# Mutating a nanobody against a bacterial helix-turn-helix protein

The nanobody covered a mostly helical surface of a bacterial helix-turn-helix domain-containing protein, where charged and polar side chains lay beside hydrophobic ones. All structures and binding outcomes here were computed rather than measured.

Target sequence: MTEAEVTTRARTDRDARPMSRKHLGDFHRVSLTPNEVRAIRRQSGLSQAAFAARYGLNARTLQDWEQGRAQPDGPARAYLLVILREPRAVERALAAKG

Starting nanobody (VHH) sequence: QVQLVETGGGLVQAGGSLRLSCATSGFTGRIILTGWYRQAPGKERELVASIFLGRYIRYADSVKGRFTISRDNAKNTISLEMNSLKPDDTAVYYCNIDVSSGPYGNNWGQGTQVTVSS

Predicted structure:
């Protein structure tokens, strides 16, 4: 795989609103980058271990997201955004009696 | 290195308004997170308002409906419009950013003092 091929794929993935006709829901699915996941955690003031424990995440998974070894899928991305916007509501929900 | 300069603080009577501004420079890449924080004497620094990815806005419960955060990308400035100010809003206010290219947002400016008198 050449340098040009890698660059082209990166640009294609980055073009979230290409002005393409009607197709496709593919362009609406945007994952969080490692630095974006880290920023969500850093705003909380919590370490990776503490953040994972507070919000019911696996600490290894969070580490992988922040290091770029994996990326959050759609539900995980949505959850991280909910944590960002409504941390107290999430904490109350996780502490609620089952 | 990221540089942050807060301005717009001052002395104001309760019920009054202020607009804070934060000039940002010394970075490359996209701004991921912008935020305003405050620290009152004897208390820890707390989040006041933030914008994530230019879209997802959060306010501390104590300021909802009274404060508005905004960002002007052309001027690299972050603003906090504060209305209906209360004595409990008295603090040093700081801005901060995280950007897509390191370094991460560990740098703090000197802040700007807001004092709300009864």
């Amino acid at each position: 795989m050449t340098e040009a091929e890698v660059t082209t794929r990166a640009r294609t993935d980055r073009d979230a609103r290409p002005m393409s006709r009607k197709h496709l829901g593919d362009f609406h699915r945007v994952s969080l980058t490692p630095n974006e996941v880290r920023a969500i955690r850093r705003q909380s003031g919590l370490s990776q271990a503490a953040f994972a424990a507070r919000y019911g995440l696996n600490a290894r998974t969070l580490q992988d997201w922040e290091q770029g070894r994996a990326q959050p899928d759609g539900p995980a991305r949505a959850y991280l955004l909910v944590i960002l916007r409504e941390p107290r509501a999430v904490e109350r929900a996780l502490a609620a009696k089952g | 290195q990221v540089q942050l300069v807060e301005t717009g603080g001052g002395l104001v009577q309760a019920g009054g308004s202020l607009r804070l501004s934060c000039a940002t420079s010394g970075f490359t890449g996209r701004i991921i997170l912008t935020g305003w924080y405050r620290q009152a004497p004897g208390k820890e620094r707390e989040l006041v308002a933030s914008i994530f990815l230019g879209r997802y806005i959060r306010y501390a419960d104590s300021v909802k409906g009274r404060f508005t955060i905004s960002r002007d990308n052309a001027k690299n400035t972050i603003s906090l419009e504060m209305n209906s100010l209360k004595p409990d809003d008295t603090a040093v206010y700081y801005c901060n950013i995280d950007v897509s290219s390191g370094p991460y947002g560990n740098n703090w400016g000197q802040g700007t003092q807001v004092t709300v008198s009864s």

Residues are numbered sequentially along each chain, not by an antibody scheme, and all mutations were in the binder.

In the starting model, I32 and L33 of the binder's CDR1 loop lay against target N35, E36, A39 and Q43. CDR2 stretched from that same region to target L81, L84, R85 and P87, while CDR3 met target N35, R38, A39 and R42. Each mutant was built on and compared with the working design, meaning the best sequence up to that point.

## 1. S101D/G105S

In CDR3, S101 had only grazed target N35, and G105 had grazed target R42. Following S101D/G105S, the binder was predicted to bind more tightly, and it became the working design.

D101 still only brushed N35, and S105 made no lasting contact. The pose shifted, however, bringing binder I32 against target A39 and letting binder Y104 contact and hydrogen-bond to target R42. The benefit may therefore have been indirect, and neither mutation could be credited alone.

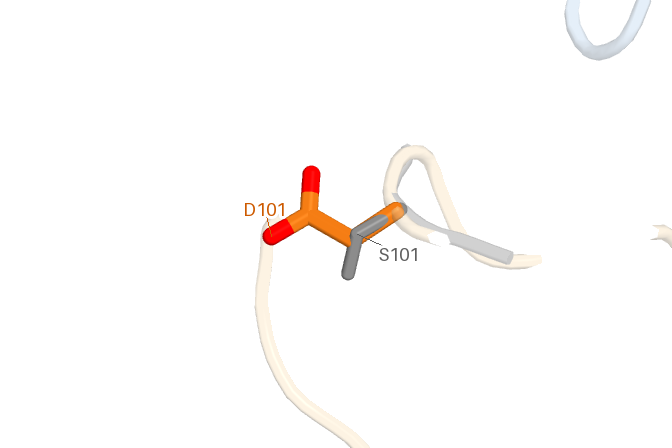
S101D, with the old side chain gray and the new one orange; target residues, blue in close-ups, are too distant to appear here. Each close-up shows one of several predicted models, with close polar atoms joined by dashes; only those that persist from model to model count as bonds in the text.

## 2. R55T/Y56M

In CDR2, R55 had sat near the similarly charged target R85. Y56 had rested on target L84 and R85 and made a backbone hydrogen bond to target Q43. The sequence containing R55T/Y56M was predicted to bind far more loosely and was dropped.

The mutant could not be placed reliably on the target. Losing the aromatic ring may have outweighed any relief of charge repulsion, though the mutations were not tested separately.

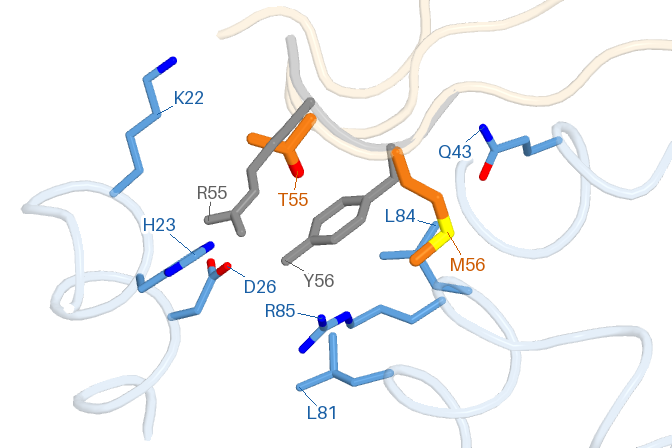
R55T/Y56M overlaid on the working design's pose, near target Q43, L81, L84 and R85.

## 3. S50D

S50 in CDR2 had hydrogen-bonded to target Q43. Predicted affinity for S50D was severely compromised, so serine stayed.

No dependable binding arrangement emerged. Aspartate is costly to strip of water, and this site probably accommodated a small neutral side chain better than a charged one.

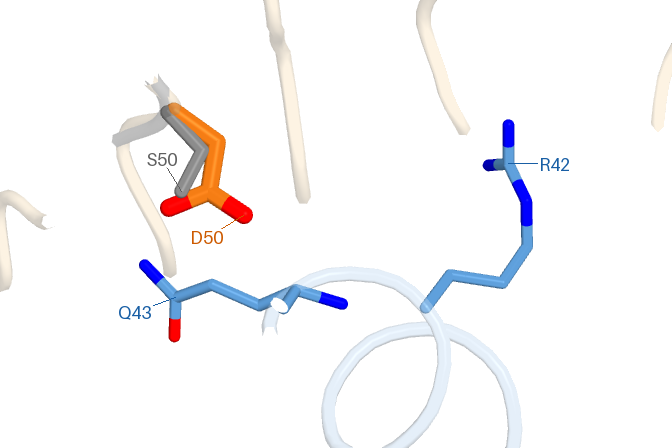
S50D overlaid on the working design's pose, beside target R42 and Q43.

## 4. S100Q

S100 in CDR3 had made a backbone hydrogen bond to target N35. Following S100Q, the binder was expected to bind far less tightly, and the mutation was discarded.

Q100 kept that bond, so the contacts did not explain the loss. The pose shifted, possibly to make room for the longer side chain.

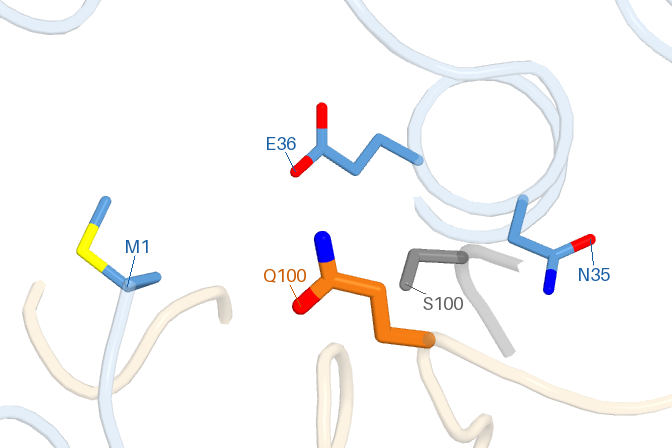
S100Q with target M1, N35 and E36.

## 5. S50R/Y104K

Binder S50 had hydrogen-bonded to target Q43, while Y104 in CDR3 had lain against target R38 and R42, hydrogen-bonding to the latter. The sequence containing S50R/Y104K bound far more loosely in the prediction and was not kept.

The modelling settled on no trustworthy complex. Arginine may have been too large for position 50, and both mutations added positive charge near target arginines, but this mutant alone could not separate their effects.

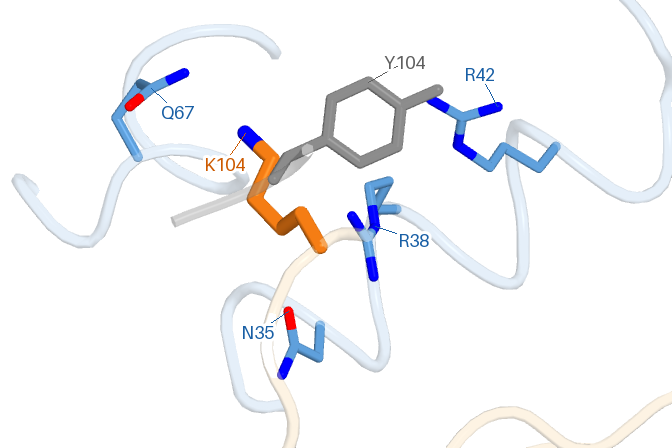
Y104K with target N35, R38, R42 and Q67.

## 6. V99L

V99 in CDR3 had engaged target N35 through a backbone hydrogen bond. Computed affinity for V99L was essentially unaltered, and the working design kept valine.

L99 made the same bond. A main-chain contact plausibly cared little about this modest change of hydrophobic side chain.

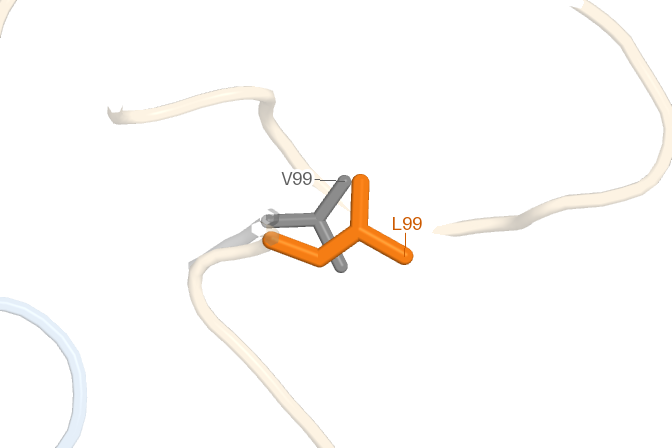
V99L, with no target residue near enough to be drawn.

## 7. Y104K

This time Y104, which had touched target R38 and R42 and hydrogen-bonded to R42, was changed alone. Following Y104K, the binder was predicted to bind about as tightly as the working design, which stayed as it was.

K104 still lay along both arginines, despite its like charge near R38. In a shifted pose, binder Y56 moved from target L84 to L81, binder N106 gained a hydrogen bond to target R42, and binder V99 lost its bond to target N35. The tyrosine thus seemed dispensable, which pointed to S50R as the main problem in mutant 5.

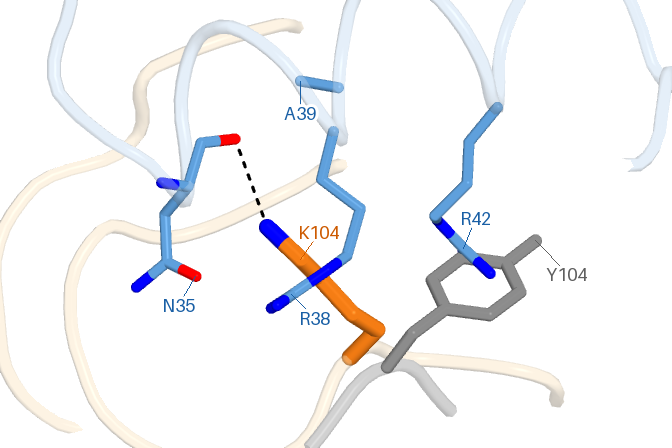
Y104K with target N35, R38, A39 and R42, the old binder superposed on the new pose.

## 8. L33F/Y104G

L33 in CDR1 had nestled against target A39, R42 and Q43, and binder Y104 against target R38 and R42, with a hydrogen bond to R42. The sequence containing L33F/Y104G was modelled as binding more tightly and became the working design.

F33 kept the leucine's partners, whereas G104 only skimmed target N35 and R38. As the pose moved, binder D98 left target A39 and formed a salt bridge with R38, and binder N96 reached target R42. Binder I32 lost target A39, and binder R58 lost target P87. Removing the tyrosine may have opened the way from D98 to R38, and phenylalanine may have filled its site better, but neither effect was isolated.

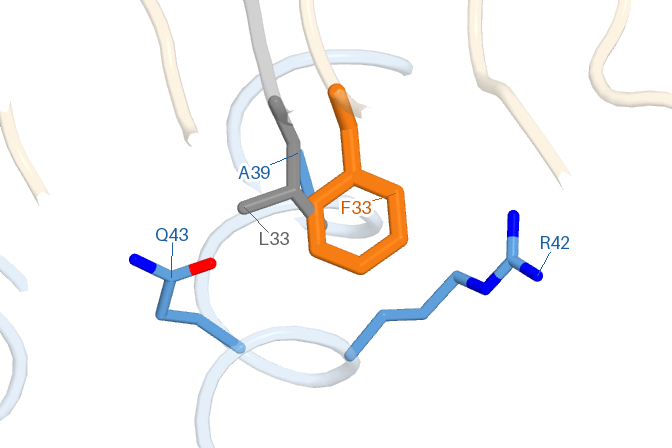
L33F with target A39, R42 and Q43.

## 9. Y56V/I57L

Binder Y56 had leaned on target L84 and R85, with a backbone hydrogen bond to target Q43, which binder I57 scarcely reached. Predicted affinity for Y56V/I57L fell sharply, and the pair was rejected.

No reliable pose was found. As in mutant 2, the loss of tyrosine's broad ring was a plausible cause, although a second mutation again clouded the comparison.

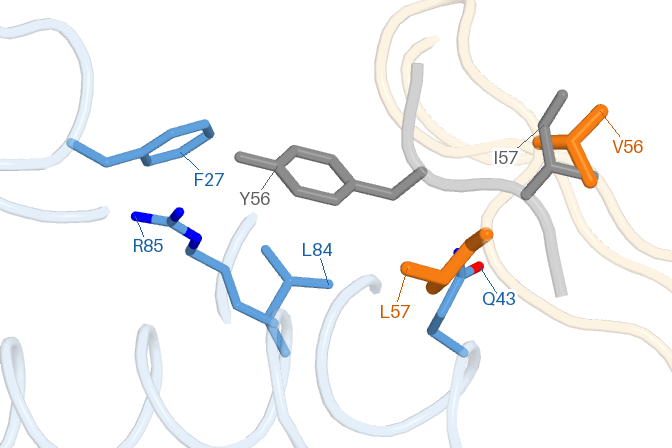
Y56V/I57L overlaid on the working design's pose, with target F27, Q43, L84 and R85.

## 10. I32V/V99I

I32 in CDR1 had contacted target N35 and E36, and V99 in CDR3 had made a backbone hydrogen bond to N35. Following I32V/V99I, the binder was computed to bind far less tightly, and neither mutation was kept.

V32 touched only N35, while I99 preserved the backbone bond. The pose changed, with binder Y56 reaching target F27 and binder R58 bonding to the backbone of target L84. Since V99L had been tolerated, the shortened residue 32 was a reasonable suspect, but isoleucine at 99 could also have contributed.

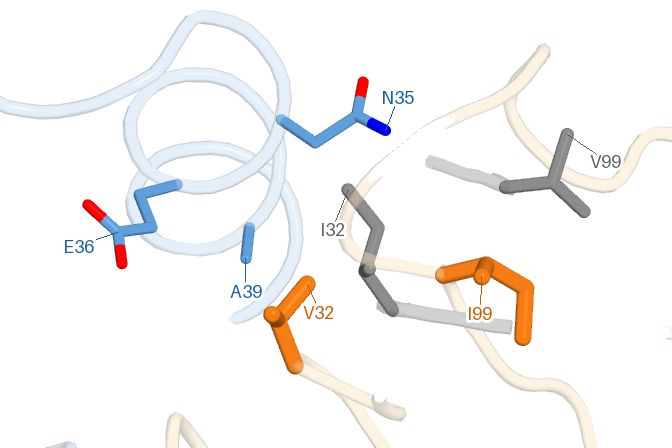
I32V/V99I with target N35, E36 and A39.

## 11. D98F

D98 in CDR3 had sat against target R38 and R42, forming salt bridges with both. The sequence containing D98F was predicted to bind far more loosely, so aspartate stayed.

The mutant had no convincing placement. Phenylalanine probably left the arginines without their countercharge while adding bulk to a polar site.

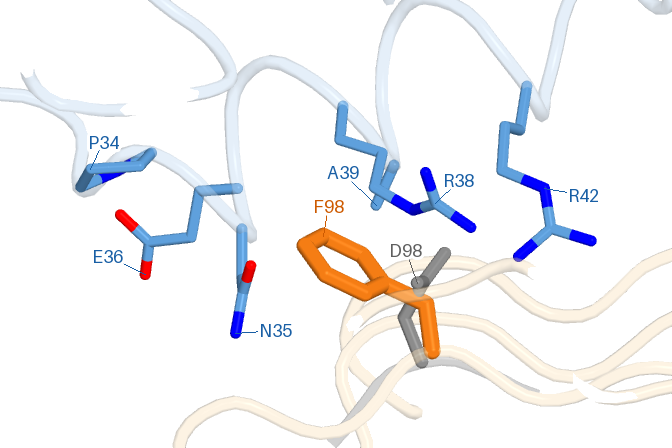
D98F overlaid on the working design's pose, near target N35, R38, A39 and R42.

## 12. R58F/S105W

R58 in CDR2 had touched target Q43 and hydrogen-bonded to its backbone. S105 in CDR3 by now made a backbone hydrogen bond to target R38. Modelled affinity for R58F/S105W was compromised, and the pair was set aside.

F58 rested on target P87, and the backbone bond of W105 went to target R42. In the altered pose, binder F52 gained target L32 and L81, and binder L53 gained target E36. Binder F33 and Y37 lost target R42, however, and binder L47 lost target G45. The added packing apparently did not repay what was given up.

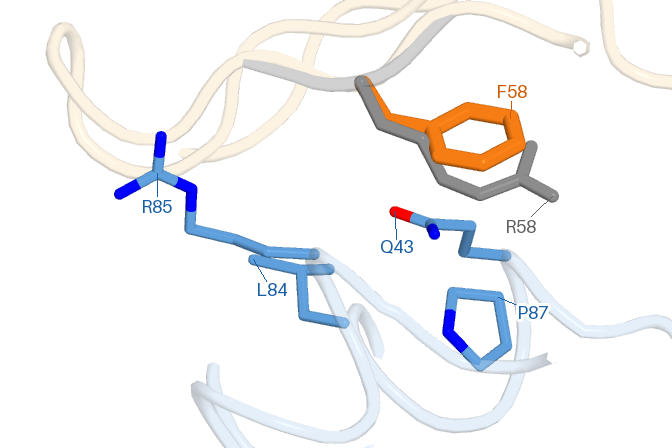
R58F with target Q43, L84, R85 and P87, the old binder superposed on the new pose.

## 13. R58K/D98Y

Binder R58 had bonded to the backbone of target Q43, and binder D98 had paired with target R38 and R42. Following R58K/D98Y, the binder was expected to bind far less tightly, and the working design stood.

The complex could not be modelled with confidence. Lysine preserved the charge at 58, so, given D98F, the missing aspartate was the likelier cause.

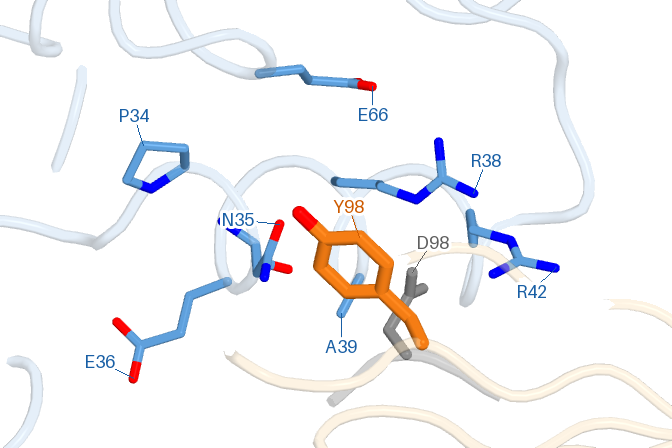
D98Y overlaid on the working design's pose, near target N35, R38, R42 and E66.

## 14. I57N/D98W

Binder I57 had made only glancing contact with target Q43, whereas binder D98 had held the salt bridges to target R38 and R42. The sequence containing I57N/D98W bound far more loosely in the prediction and was dropped.

Its position on the target was uncertain. Tryptophan fitted the pattern of neutral aromatics failing to replace the acid at 98, although an effect of I57N could not be excluded.

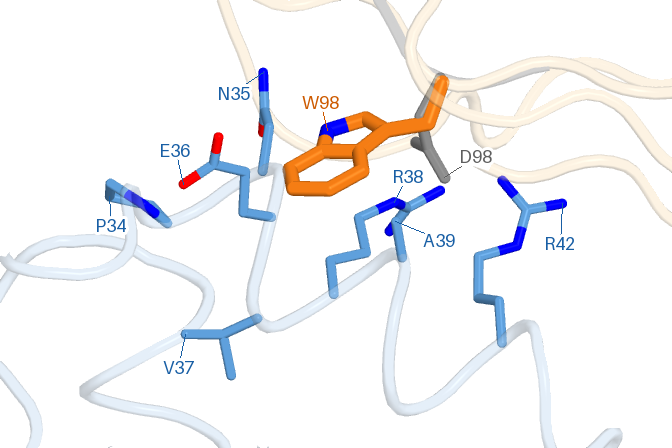
D98W overlaid on the working design's pose, near target N35, V37, R38 and R42.

## 15. S105E

Binder S105 had made a backbone hydrogen bond to target R38. Computed affinity for S105E was reduced, and serine was retained.

E105 lost that bond and hardly reached R38. Binder I32 gained target A39 and binder R58 bonded to the backbone of target L84, evidently without compensating. The added negative charge produced no salt bridge, and a small residue may have suited this part of the loop better.

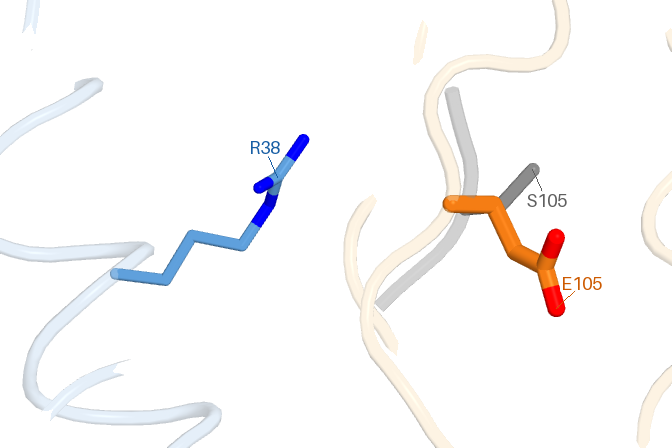
S105E with target R38.

## 16. G104D/N106I

In CDR3, G104 had lightly brushed target N35 and R38, and N106 had hydrogen-bonded to R38. Following G104D/N106I, the binder was predicted to bind far less tightly, and both mutations were discarded.

No credible pose resulted. Isoleucine's side chain cannot hydrogen-bond, and replacing glycine may have constrained the loop near binder D98. Either could have been responsible.

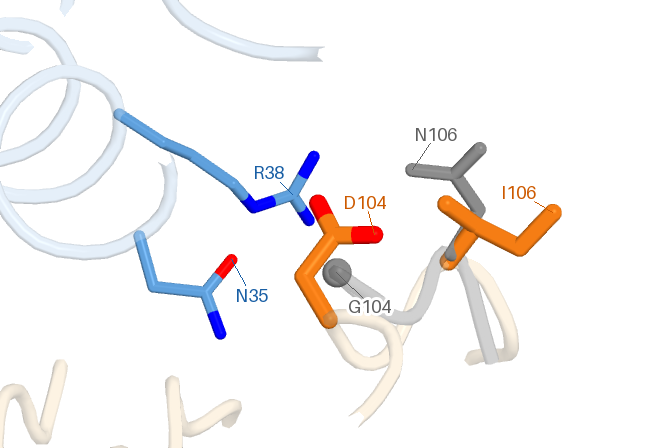
G104D/N106I overlaid on the working design's pose, with target N35 and R38.

## 17. F52T

F52 in CDR2 had pressed against the hydrophobic target residues A39, I40 and L84. The sequence containing F52T was predicted to bind more tightly and became the working design.

T52 touched target A39, Q43 and L84. The pose shifted, bringing binder I32, L53 and R58 onto target A39, L84 and P87, respectively. The smaller side chain may have let its neighbours settle onto the surface.

Meanwhile, target Q43 lost its contact with binder F33 and its hydrogen bonds with binder S50 and Y56. This suggested that the earlier position 50 mutants had suffered more from charge or bulk than from a missing bond.

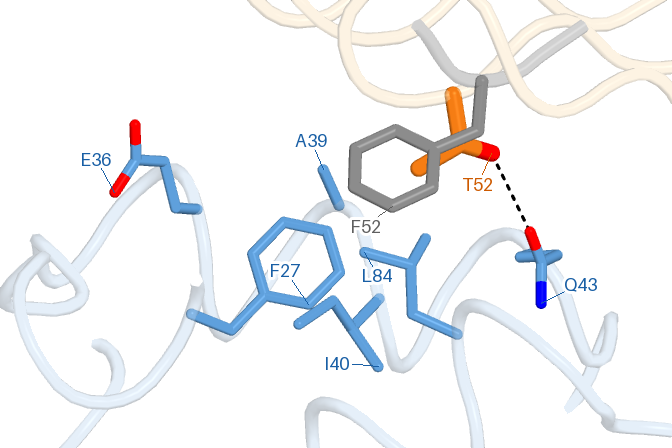
F52T with target F27, E36, A39, I40, Q43 and L84.

## 18. I32Y

Binder I32 had lain against target N35, E36 and A39. Predicted affinity for I32Y was about unaltered, and isoleucine stayed.

Y32 kept N35 and E36 but not A39. With a shift in pose, binder Y56 gained a hydrogen bond to target R85, binder L53 left target L84, and binder V99 and G102 lost their backbone bonds to target N35. Gains and losses appeared to balance.

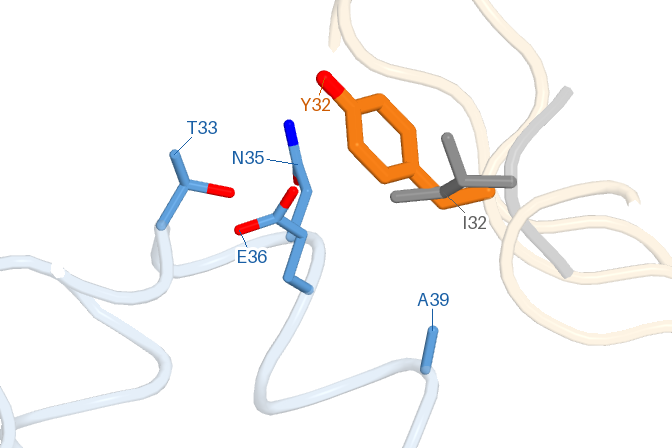
I32Y with target T33, N35, E36 and A39.

## The final design

The best design carried L33F/F52T/S101D/Y104G/G105S, from mutants 1, 8 and 17. It was predicted to bind far more tightly than the starting nanobody, with a confidently modelled interface.

Final sequence: QVQLVETGGGLVQAGGSLRLSCATSGFTGRIIFTGWYRQAPGKERELVASITLGRYIRYADSVKGRFTISRDNAKNTISLEMNSLKPDDTAVYYCNIDVSDGPGSNNWGQGTQVTVSS

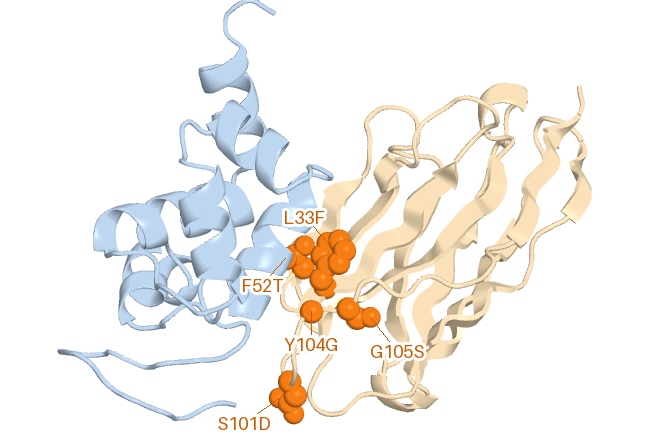
The whole final complex, with the target pale blue, the binder pale orange and side chains that differ from the start as orange spheres.

## What this target wants from a binder

The predictions most clearly favored aspartate at binder position 98, paired with target R38 and R42. Hydrogen bonds from binder Y37 and N96 to R42, and a backbone bond from binder S105 to R38, surrounded that pairing. Small CDR3 residues were favored nearby: serine at 100 and 105, and possibly glycine at 104. Target N35 was held through backbone bonds from binder positions 99, 100 and 102, though not all seemed essential.

Around target A39, the favored binder had isoleucine at 32, where tyrosine was also tolerated, phenylalanine at 33, and a compact threonine at 52. Binder L53, Y56 and R58 covered target L84, R85 and P87. From the binder's framework, L47 touched target Q43 and G45, and D61 formed a salt bridge with target R88.

The predictions argued against aromatics at binder position 98, charged residues at 50, glutamine at 100 and glutamate at 105. On the weaker evidence of paired mutations, they also disfavored shortening I32 or replacing Y56, R58 or N106. Although this surface was rich in arginine, extra negative charge was not reliably helpful, and its placement appeared to matter more than its amount.